The target, general stress protein 26 from Hyphomicrobiales: MANEEDTGKTQAELESHVWKLAEKIQFALYTARDGDGIVQWPLTANVDKEANAIYFLVDNGGTQYDHLARSPEVTLGFADHPKYVVVQGEAGISNDRAKIRELFSPFAKAWWDSADDPAIRLLTVVPWRAEYWDSGNSLVASAVMLTAAVTGTKPAVGEHAKVAM

The starting design, an 88-residue minibinder: MDIENAKELAELFKKEGFDVYPVEEEGKPKIVFKVNDDRTFTIELEDDDNYIIRVEKDLDDEVLSALNFAILVLKAYNPKAKVVIEVI

Backbone model:
């Protein structure tokens, strides 16, 4: 289904635009299932196209991310009107202190005093599909399968993630 | 919200490229966001900034994507928007 609209762009070009836009916006609306319900909250993304990953520093104080054990699928929304990107991926929580320290910025000091705070955890989202909108022009709404990492990155959830980035 | 506000909200989503239309249920205007042939959800403005989205269970990826887009659009046009999702 990706690239079926006549945009004049290849799949690789569309994927590149999605990654660049997500990286520029950074602010993401996180949405996920929690049993029969939905949870959502804003997060600030650290986008890494080369790793096929979107990272978030989060607080592991309590049960906020317990839903991932039952349903690891998440949706991330990025908006810079009139442009929007919604990314579908699989998420996991880790205590990767090296990556946490690498990503810790002055911006993170609004939440934690230092990168060594033991409450900090790494939320990693491995994306497999995105949808891109540029609604200000009324020209294009495009769905993009994010496939860049299938041949070079292990899928997050076995075989069904073959089309994932 | 009244019917004119529902029509305005529907037009806002239509400008963003979404399949949305106003309805009135039990005398209450709201808009219907069509996710696909089988799935919809409704959006209602309770007051100036408080929105309720009502969506049926069986929340697949397409529905979650549409919910995320709807909230992004609402907040882009009303930065004060507060959105509550009710799963029914």
């Amino acid at each position: 289904m990706a690239n079926e609209e006549d945009t004049g762009k290849t799949q690789a070009e569309l994927e590149s635009h999605v990654w660049k836009l997500a990286e520029k916006i950074q602010f993401a609306l996180y949405t996920a299932r929690d049993g029969d319900g939905i949870v959502q909250w804003p997060l600030t993304a650290n986008v890494d196209k080369e790793a096929n990953a979107i990272y978030f520093l989060v607080d592991n104080g309590g049960t906020q991310y317990d839903h991932l054990a039952r349903s690891p699928e998440v949706t991330l929304g990025f908006a810079d009107h009139p442009k929007y990107v919604v990314v579908q991926g699989e998420a996991g929580i880790s205590n990767d202190r090296a990556k946490i320290r690498e990503l810790f910025s002055p911006f993170a000091k609004a939440w934690w005093d230092s990168a060594d705070d033991p409450a900090i955890r790494l939320l990693t989202v491995v994306p497999w599909r995105a949808e891109y909108w540029d609604s200000g022009n009324s020209l294009v709404a495009s769905a993009v399968m994010l496939t860049a990492a299938v041949t070079g990155t292990k899928p997050a959830v076995g075989e069904h993630a073959k089309v994932a980035m | 919200m009244d019917i004119e506000n529902a029509k305005e909200l529907a037009e806002l989503f239509k400008k963003e490229g979404f399949d949305v239309y106003p309805v009135e249920e039990e005398g209450k205007p709201k808009i219907v966001f069509k996710v696909n042939d089988d799935r919809t959800f409704t959006i209602e403005l309770e007051d100036d900034d408080n929105y309720i989205i009502r969506v049926e269970k069986d929340l697949d990826d397409e529905v979650l994507s549409a919910l995320n887009f709807a909230i992004l659009v609402l907040k882009a046009y009303n930065p004060k928007a507060k959105v509550v999702i009710e799963v029914i």

The site consists mostly of target strands. The binder's second helix lies across them, setting Phe69 and Leu72 on a largely nonpolar patch that includes target Leu29, Tyr84, Val86 and Trp133. A binder loop meets target Arg33 and Ile38, and the binder's fifth strand also reaches Ile38.

All structures and binding outcomes here are computed predictions, not measurements. Each mutant makes its replacements in the running best binder, initially the starting design.

## Mutant 1: position 60

Replacing aspartate 60 with tyrosine ranks far worse. Asp60 sits in a loop and only grazes target Arg33, yet the mutant cannot be placed reliably on the target. So slight a contact does not explain the loss; the loop may need aspartate for its own shape.

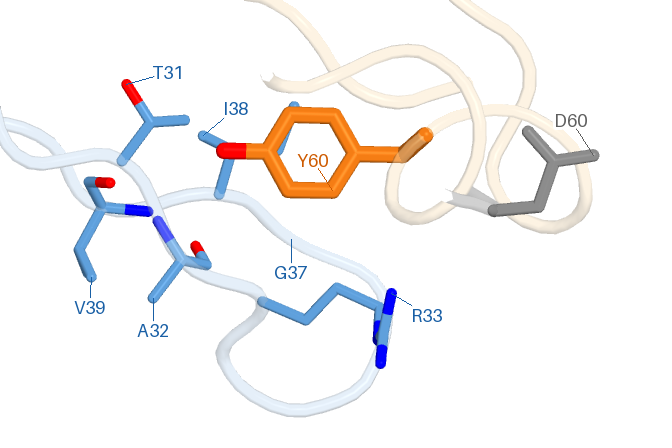
Aspartate 60 (gray) to tyrosine (orange), overlaid on the earlier pose, with target residues including Arg33 and Ile38 in blue. The close-ups each come from a single predicted structure, whose polar contacts are dashed; only those that persist from model to model count as bonds in the text.

## Mutant 2: position 69

Phenylalanine 69 to tryptophan is predicted to impair binding severely. From the second helix, Phe69 rests against target Tyr84, Val86, Glu131 and Trp133. With tryptophan, no convincing complex forms, which suggests that the larger double ring does not fit among these neighbours.

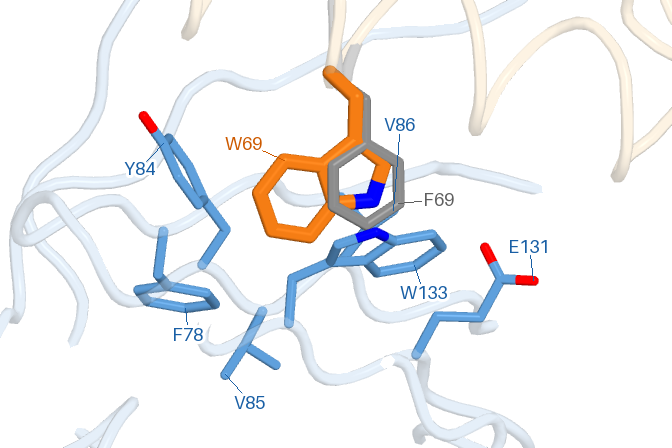
Phenylalanine 69 to tryptophan, overlaid on the earlier pose beside target Tyr84, Val86, Glu131 and Trp133.

## Mutant 3: position 64

Leucine 64 to alanine gives much lower predicted affinity. Leu64, also in the second helix, lies against target Arg33 and Ile38, and the mutant's placement is uncertain. Alanine's methyl group is probably too short to fill the same space.

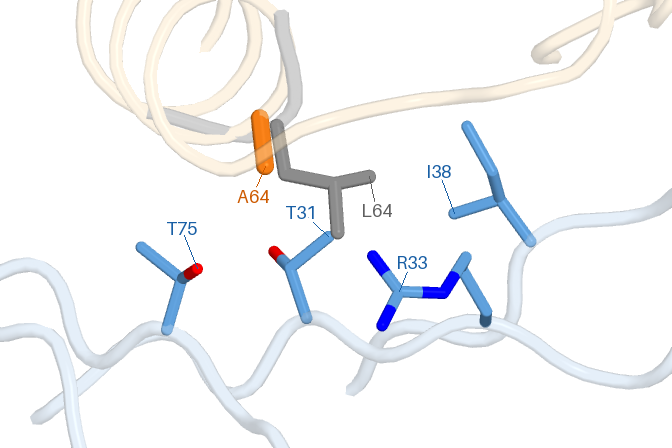
Leucine 64 to alanine, overlaid on the earlier pose near target Thr31, Arg33, Ile38 and Thr75.

## Mutant 4: positions 16 and 65

Together, glutamate 16 to proline and serine 65 to glycine rank far worse. Glu16, in the first helix, hydrogen-bonds to target Ser135 and has a backbone hydrogen bond with Trp133, while binder Ser65 bonds to target Glu131. The mutant has no dependable binding mode. Both replacements remove polar groups and tend to destabilize helices, so either could be responsible.

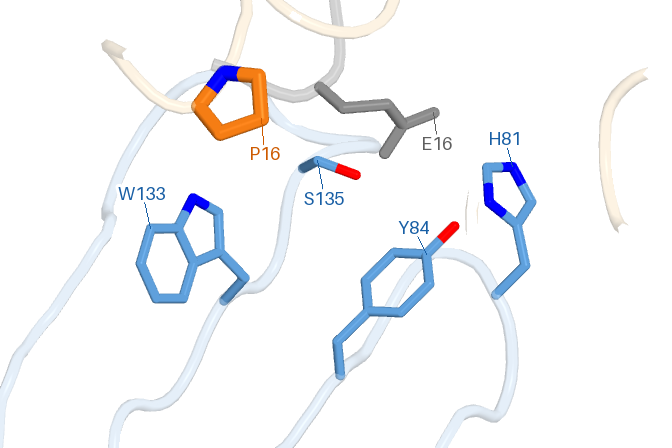
Glutamate 16 to proline, overlaid on the earlier pose near target His81, Tyr84, Trp133 and Ser135.

## Mutant 5: position 83

Valine 83 to isoleucine lowers predicted affinity. Neither side chain at this fifth-strand position keeps steady contact with the target, so the contacts offer no explanation. The extra carbon may disturb the binder's own packing.

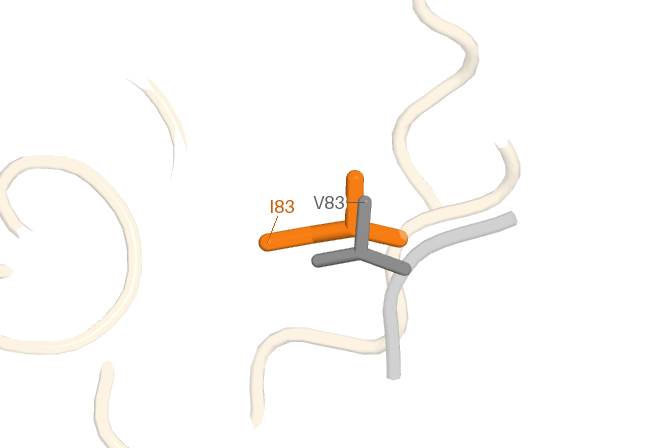
Valine 83 to isoleucine, with no target residue near enough to draw.

## Mutant 6: position 59

Leucine 59 to phenylalanine ranks better and becomes the running best. Both versions of this loop residue lean on target Arg33 and Ile38 and make a backbone hydrogen bond with Arg33. The flat ring plausibly covers those side chains more fully.

Elsewhere, binder Asn68 now hydrogen-bonds to target Thr75 instead of simply touching it. The gain comes despite some apparent costs: binder Phe18 leaves target Trp133, binder Ser65 loses its bond to target Glu131, and binder Asp61 approaches the like charge of target Glu73.

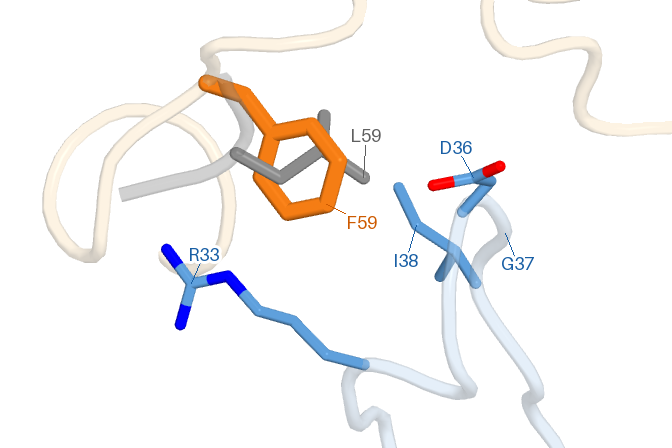
Leucine 59 to phenylalanine beside target Arg33, Asp36, Gly37 and Ile38.

## Mutant 7: positions 76 and 85

With alanine 76 to leucine and isoleucine 85 to arginine, predicted affinity falls sharply. Ala76, in the second helix, only brushes target His81 and Tyr84, while Ile85, in the fifth strand, sits against target Ile38. The mutant's contacts are uncertain. Placing a charge against a nonpolar side chain could be costly, but crowding by leucine is also possible.

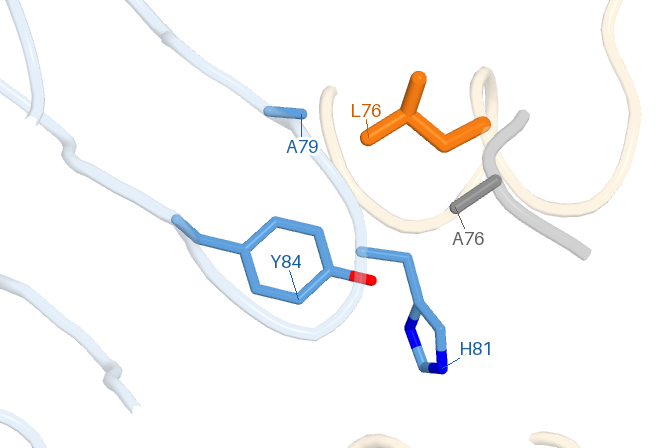
Alanine 76 to leucine near target Ala79, His81 and Tyr84.

## Mutant 8: position 72

Leucine 72 to proline ranks far below the running best. Leu72 covers target Leu29, Gly77, Ala79 and Tyr84, and no trustworthy complex emerges with proline. Proline is shorter and lacks the backbone NH that a helix uses for hydrogen bonding, so it probably harms both the contact and the helix.

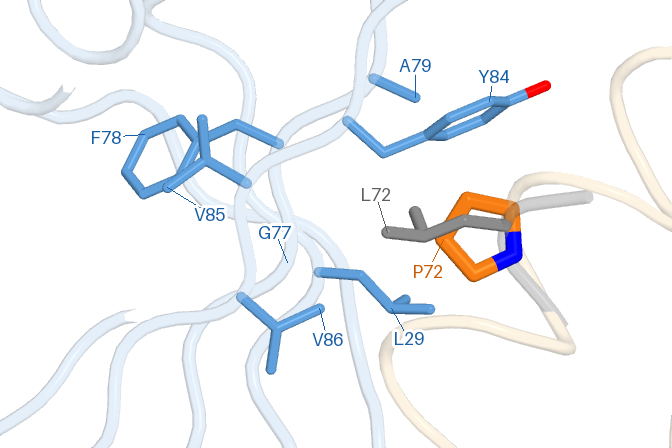
Leucine 72 to proline, overlaid on the earlier pose near target Leu29, Gly77, Ala79 and Tyr84.

## Mutant 9: positions 57 and 61

Lysine 57 to tyrosine with aspartate 61 to asparagine leaves predicted affinity about unchanged, and neither is kept. Loop position 57 trades a glancing contact with target Asp36 for one with Arg33. In the second helix, Asp61 forms a salt bridge with target Arg33 but lies near target Glu73. Neutral Asn61 gives up the bridge, rests against Glu73 and has a backbone hydrogen bond with target Gln88. Lost attraction and relieved repulsion may roughly cancel.

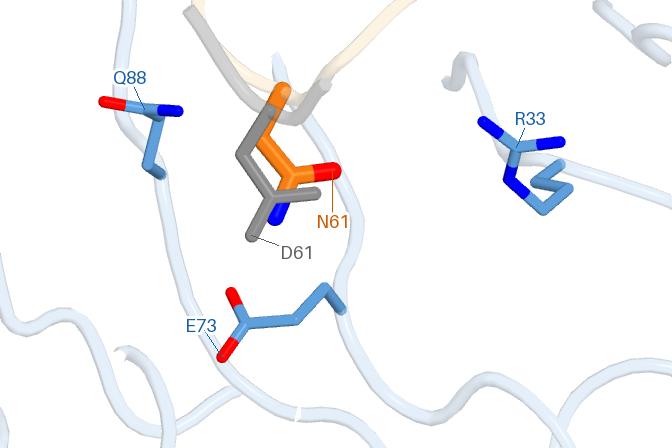
Aspartate 61 to asparagine among target Arg33, Glu73 and Gln88.

## Mutant 10: positions 16 and 72

Glutamate 16 to leucine plus leucine 72 to alanine is predicted to impair binding greatly. Leucine cannot reproduce the side-chain hydrogen bond from Glu16 to target Ser135, and alanine is unlikely to span target Leu29 and Tyr84 as Leu72 does. The binder finds no reliable position, and the two effects cannot be separated.

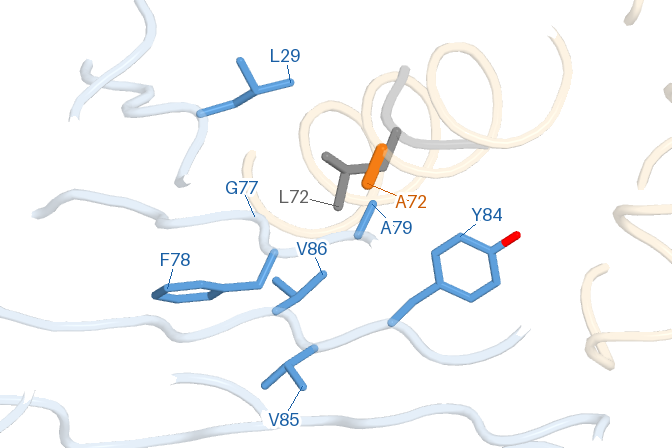
Leucine 72 to alanine facing target Leu29, Gly77, Ala79 and Tyr84.

## Mutant 11: positions 69 and 72

Combining phenylalanine 69 to valine with leucine 72 to tryptophan ranks far worse. The original residues, a helical turn apart, cover the target from Leu29 across Tyr84 to Trp133; how the new pair would sit is unclear. Shrinking one apparently does not compensate for enlarging the other, though either alone might cause the loss.

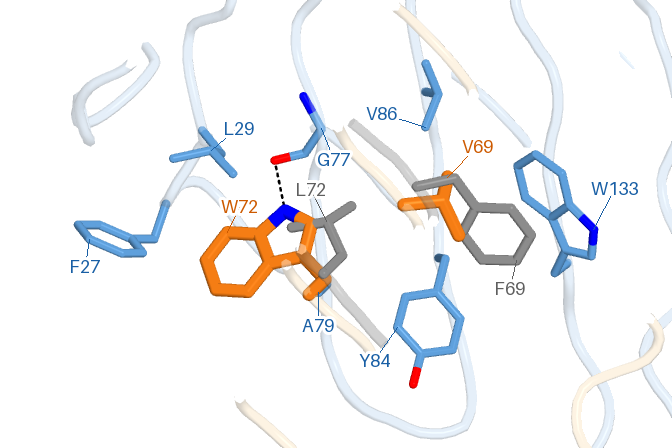
Phenylalanine 69 to valine and leucine 72 to tryptophan near target Leu29, Tyr84, Val86 and Trp133.

## Mutant 12: position 69

Phenylalanine 69 to leucine raises predicted affinity and joins Phe59 in the running best. Leu69 touches the same target residues as the ring it replaces: Tyr84, Val86 and Trp133. The contacts alone therefore do not explain the gain. Given the result with tryptophan, a reasonable inference is that this space suits a nonpolar side chain of moderate size.

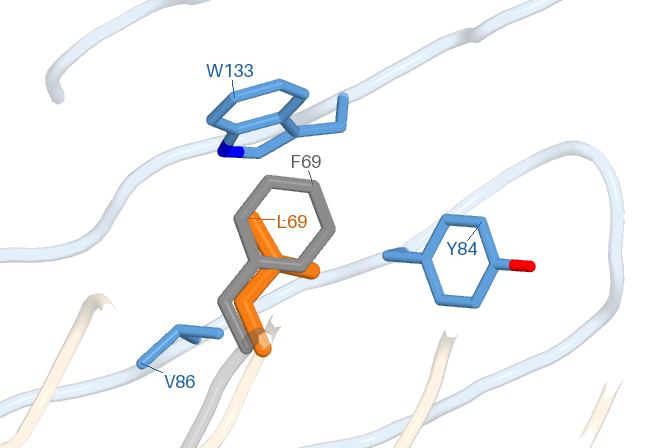
Phenylalanine 69 to leucine against target Tyr84, Val86 and Trp133.

## Mutant 13: position 87

Valine 87 to leucine ranks far worse. From the fifth strand, Val87 meets target Asp36, Gly37 and Ile38, whereas leucine loses Ile38. Binder Asp61 also loses its backbone hydrogen bond with target Gln88, although binder Leu64 gains contact with target Thr31. The longer side chain may shift how the binder is seated.

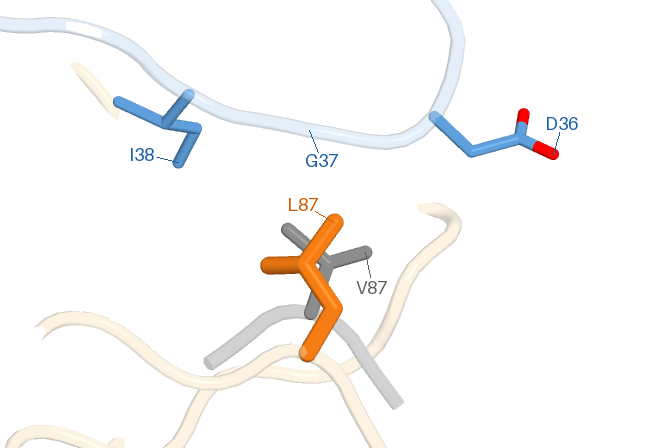
Valine 87 to leucine beside target Asp36, Gly37 and Ile38.

## Mutant 14: positions 68 and 69

Asparagine 68 to tyrosine with leucine 69 to isoleucine gives far lower predicted affinity. Asn68 hydrogen-bonds to target Thr31, Thr75 and the backbone of Leu29, while binder Leu69 nestles among target Tyr84, Val86 and Trp133. The mutant yields no credible arrangement. Tyrosine probably cannot fit asparagine's compact network, and isoleucine, which branches closer to the backbone, may also fit poorly.

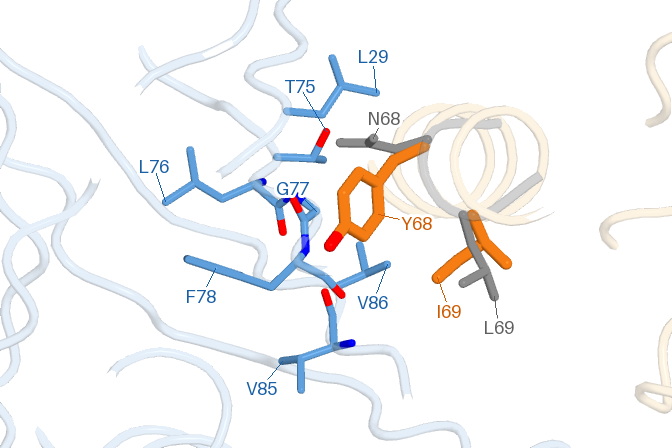
Asparagine 68 to tyrosine and leucine 69 to isoleucine, overlaid on the earlier pose near target Leu29, Thr75 and Val86.

## Mutant 15: positions 71 and 76

Isoleucine 71 to serine and alanine 76 to threonine are together predicted to improve binding, and both enter the running best. In the second helix, position 71 exchanges nonpolar contact with target Leu29 for a hydrogen bond to target Gln40. Thr76 rests on target His81, as alanine does.

Binder Glu16 also gains hydrogen bonds to target His81 and Tyr84, and binder Asn68 settles against target Thr31. The added polar contacts may account for the gain, but neither replacement can be credited alone.

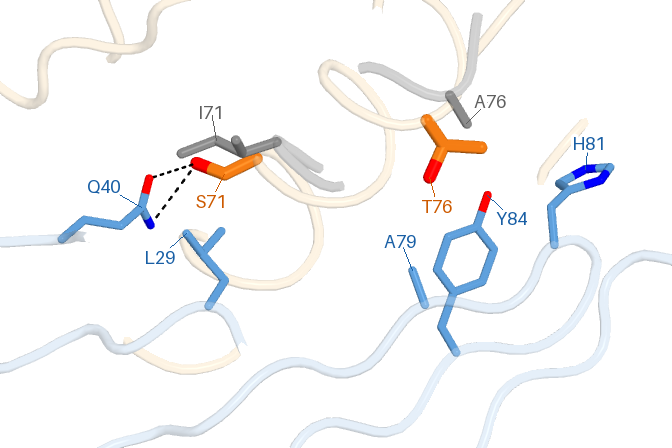
Isoleucine 71 to serine and alanine 76 to threonine near target Leu29, Gln40, His81 and Tyr84.

## Mutant 16: positions 65 and 72

Serine 65 to arginine with leucine 72 to threonine ranks worse. Arg65 keeps serine's hydrogen bond to target Gln88 and reaches Val86, but brings its positive charge near target Arg129. Thr72 retains target Ala79 while losing Leu29, Gly77 and Tyr84.

Among other shifts, binder Thr76 leaves target His81, and binder Asn68 swaps a hydrogen bond to target Thr75 for one to the Gly77 backbone. Repulsion, reduced nonpolar coverage or both could explain the decline.

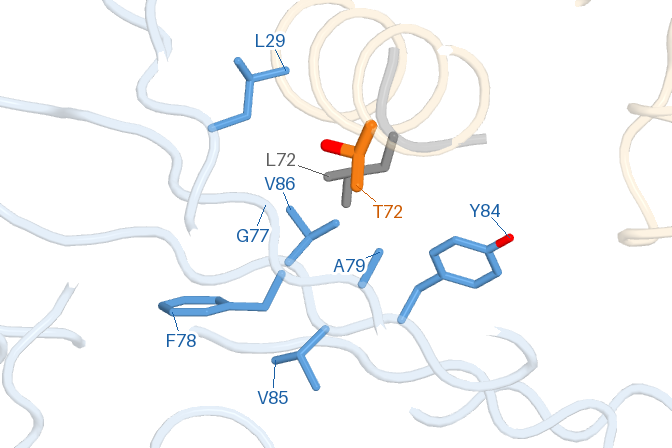
Leucine 72 to threonine facing target Leu29, Gly77, Ala79 and Tyr84.

## The overall best

Mutant 15 is the best design and ranks far better than the start. It carries leucine 59 to phenylalanine, phenylalanine 69 to leucine, isoleucine 71 to serine and alanine 76 to threonine.

Its sequence: MDIENAKELAELFKKEGFDVYPVEEEGKPKIVFKVNDDRTFTIELEDDDNYIIRVEKDFDDEVLSALNLASLVLKTYNPKAKVVIEVI

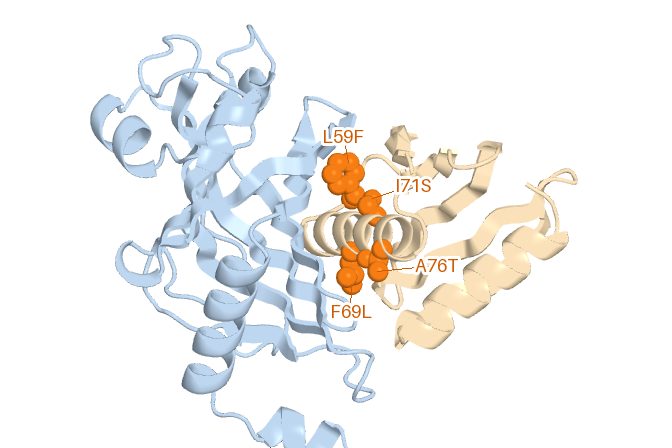
The final complex, with the target pale blue, the binder pale orange and side chains that differ from the start as orange spheres.

## What this target wants

The predictions favor a helix that lays medium-sized nonpolar side chains on the target's strands: leucine at binder position 69 against target Tyr84, Val86 and Trp133, and leucine at 72 over target Leu29, Gly77 and Ala79. Around target Ile38, they prefer phenylalanine to leucine at binder position 59, leucine to alanine at 64, and valine to leucine at 87.

The favored design also matches the site's polar groups. Binder Asn68 bonds to target Thr31 and Thr75, and binder Glu16 to target His81, Tyr84 and Ser135. Binder Ser71 and Thr76, facing target Gln40 and His81, are supported as a pair.

The predictions argue against tryptophan at binder position 69, proline at 72, tyrosine at 60 and isoleucine at 83, even though the last two positions have little or no target contact. Small residues at 72, a bulky ring at 68, arginine at 65 or 85, and loss of Glu16 also look unfavorable, though that evidence comes only from paired replacements.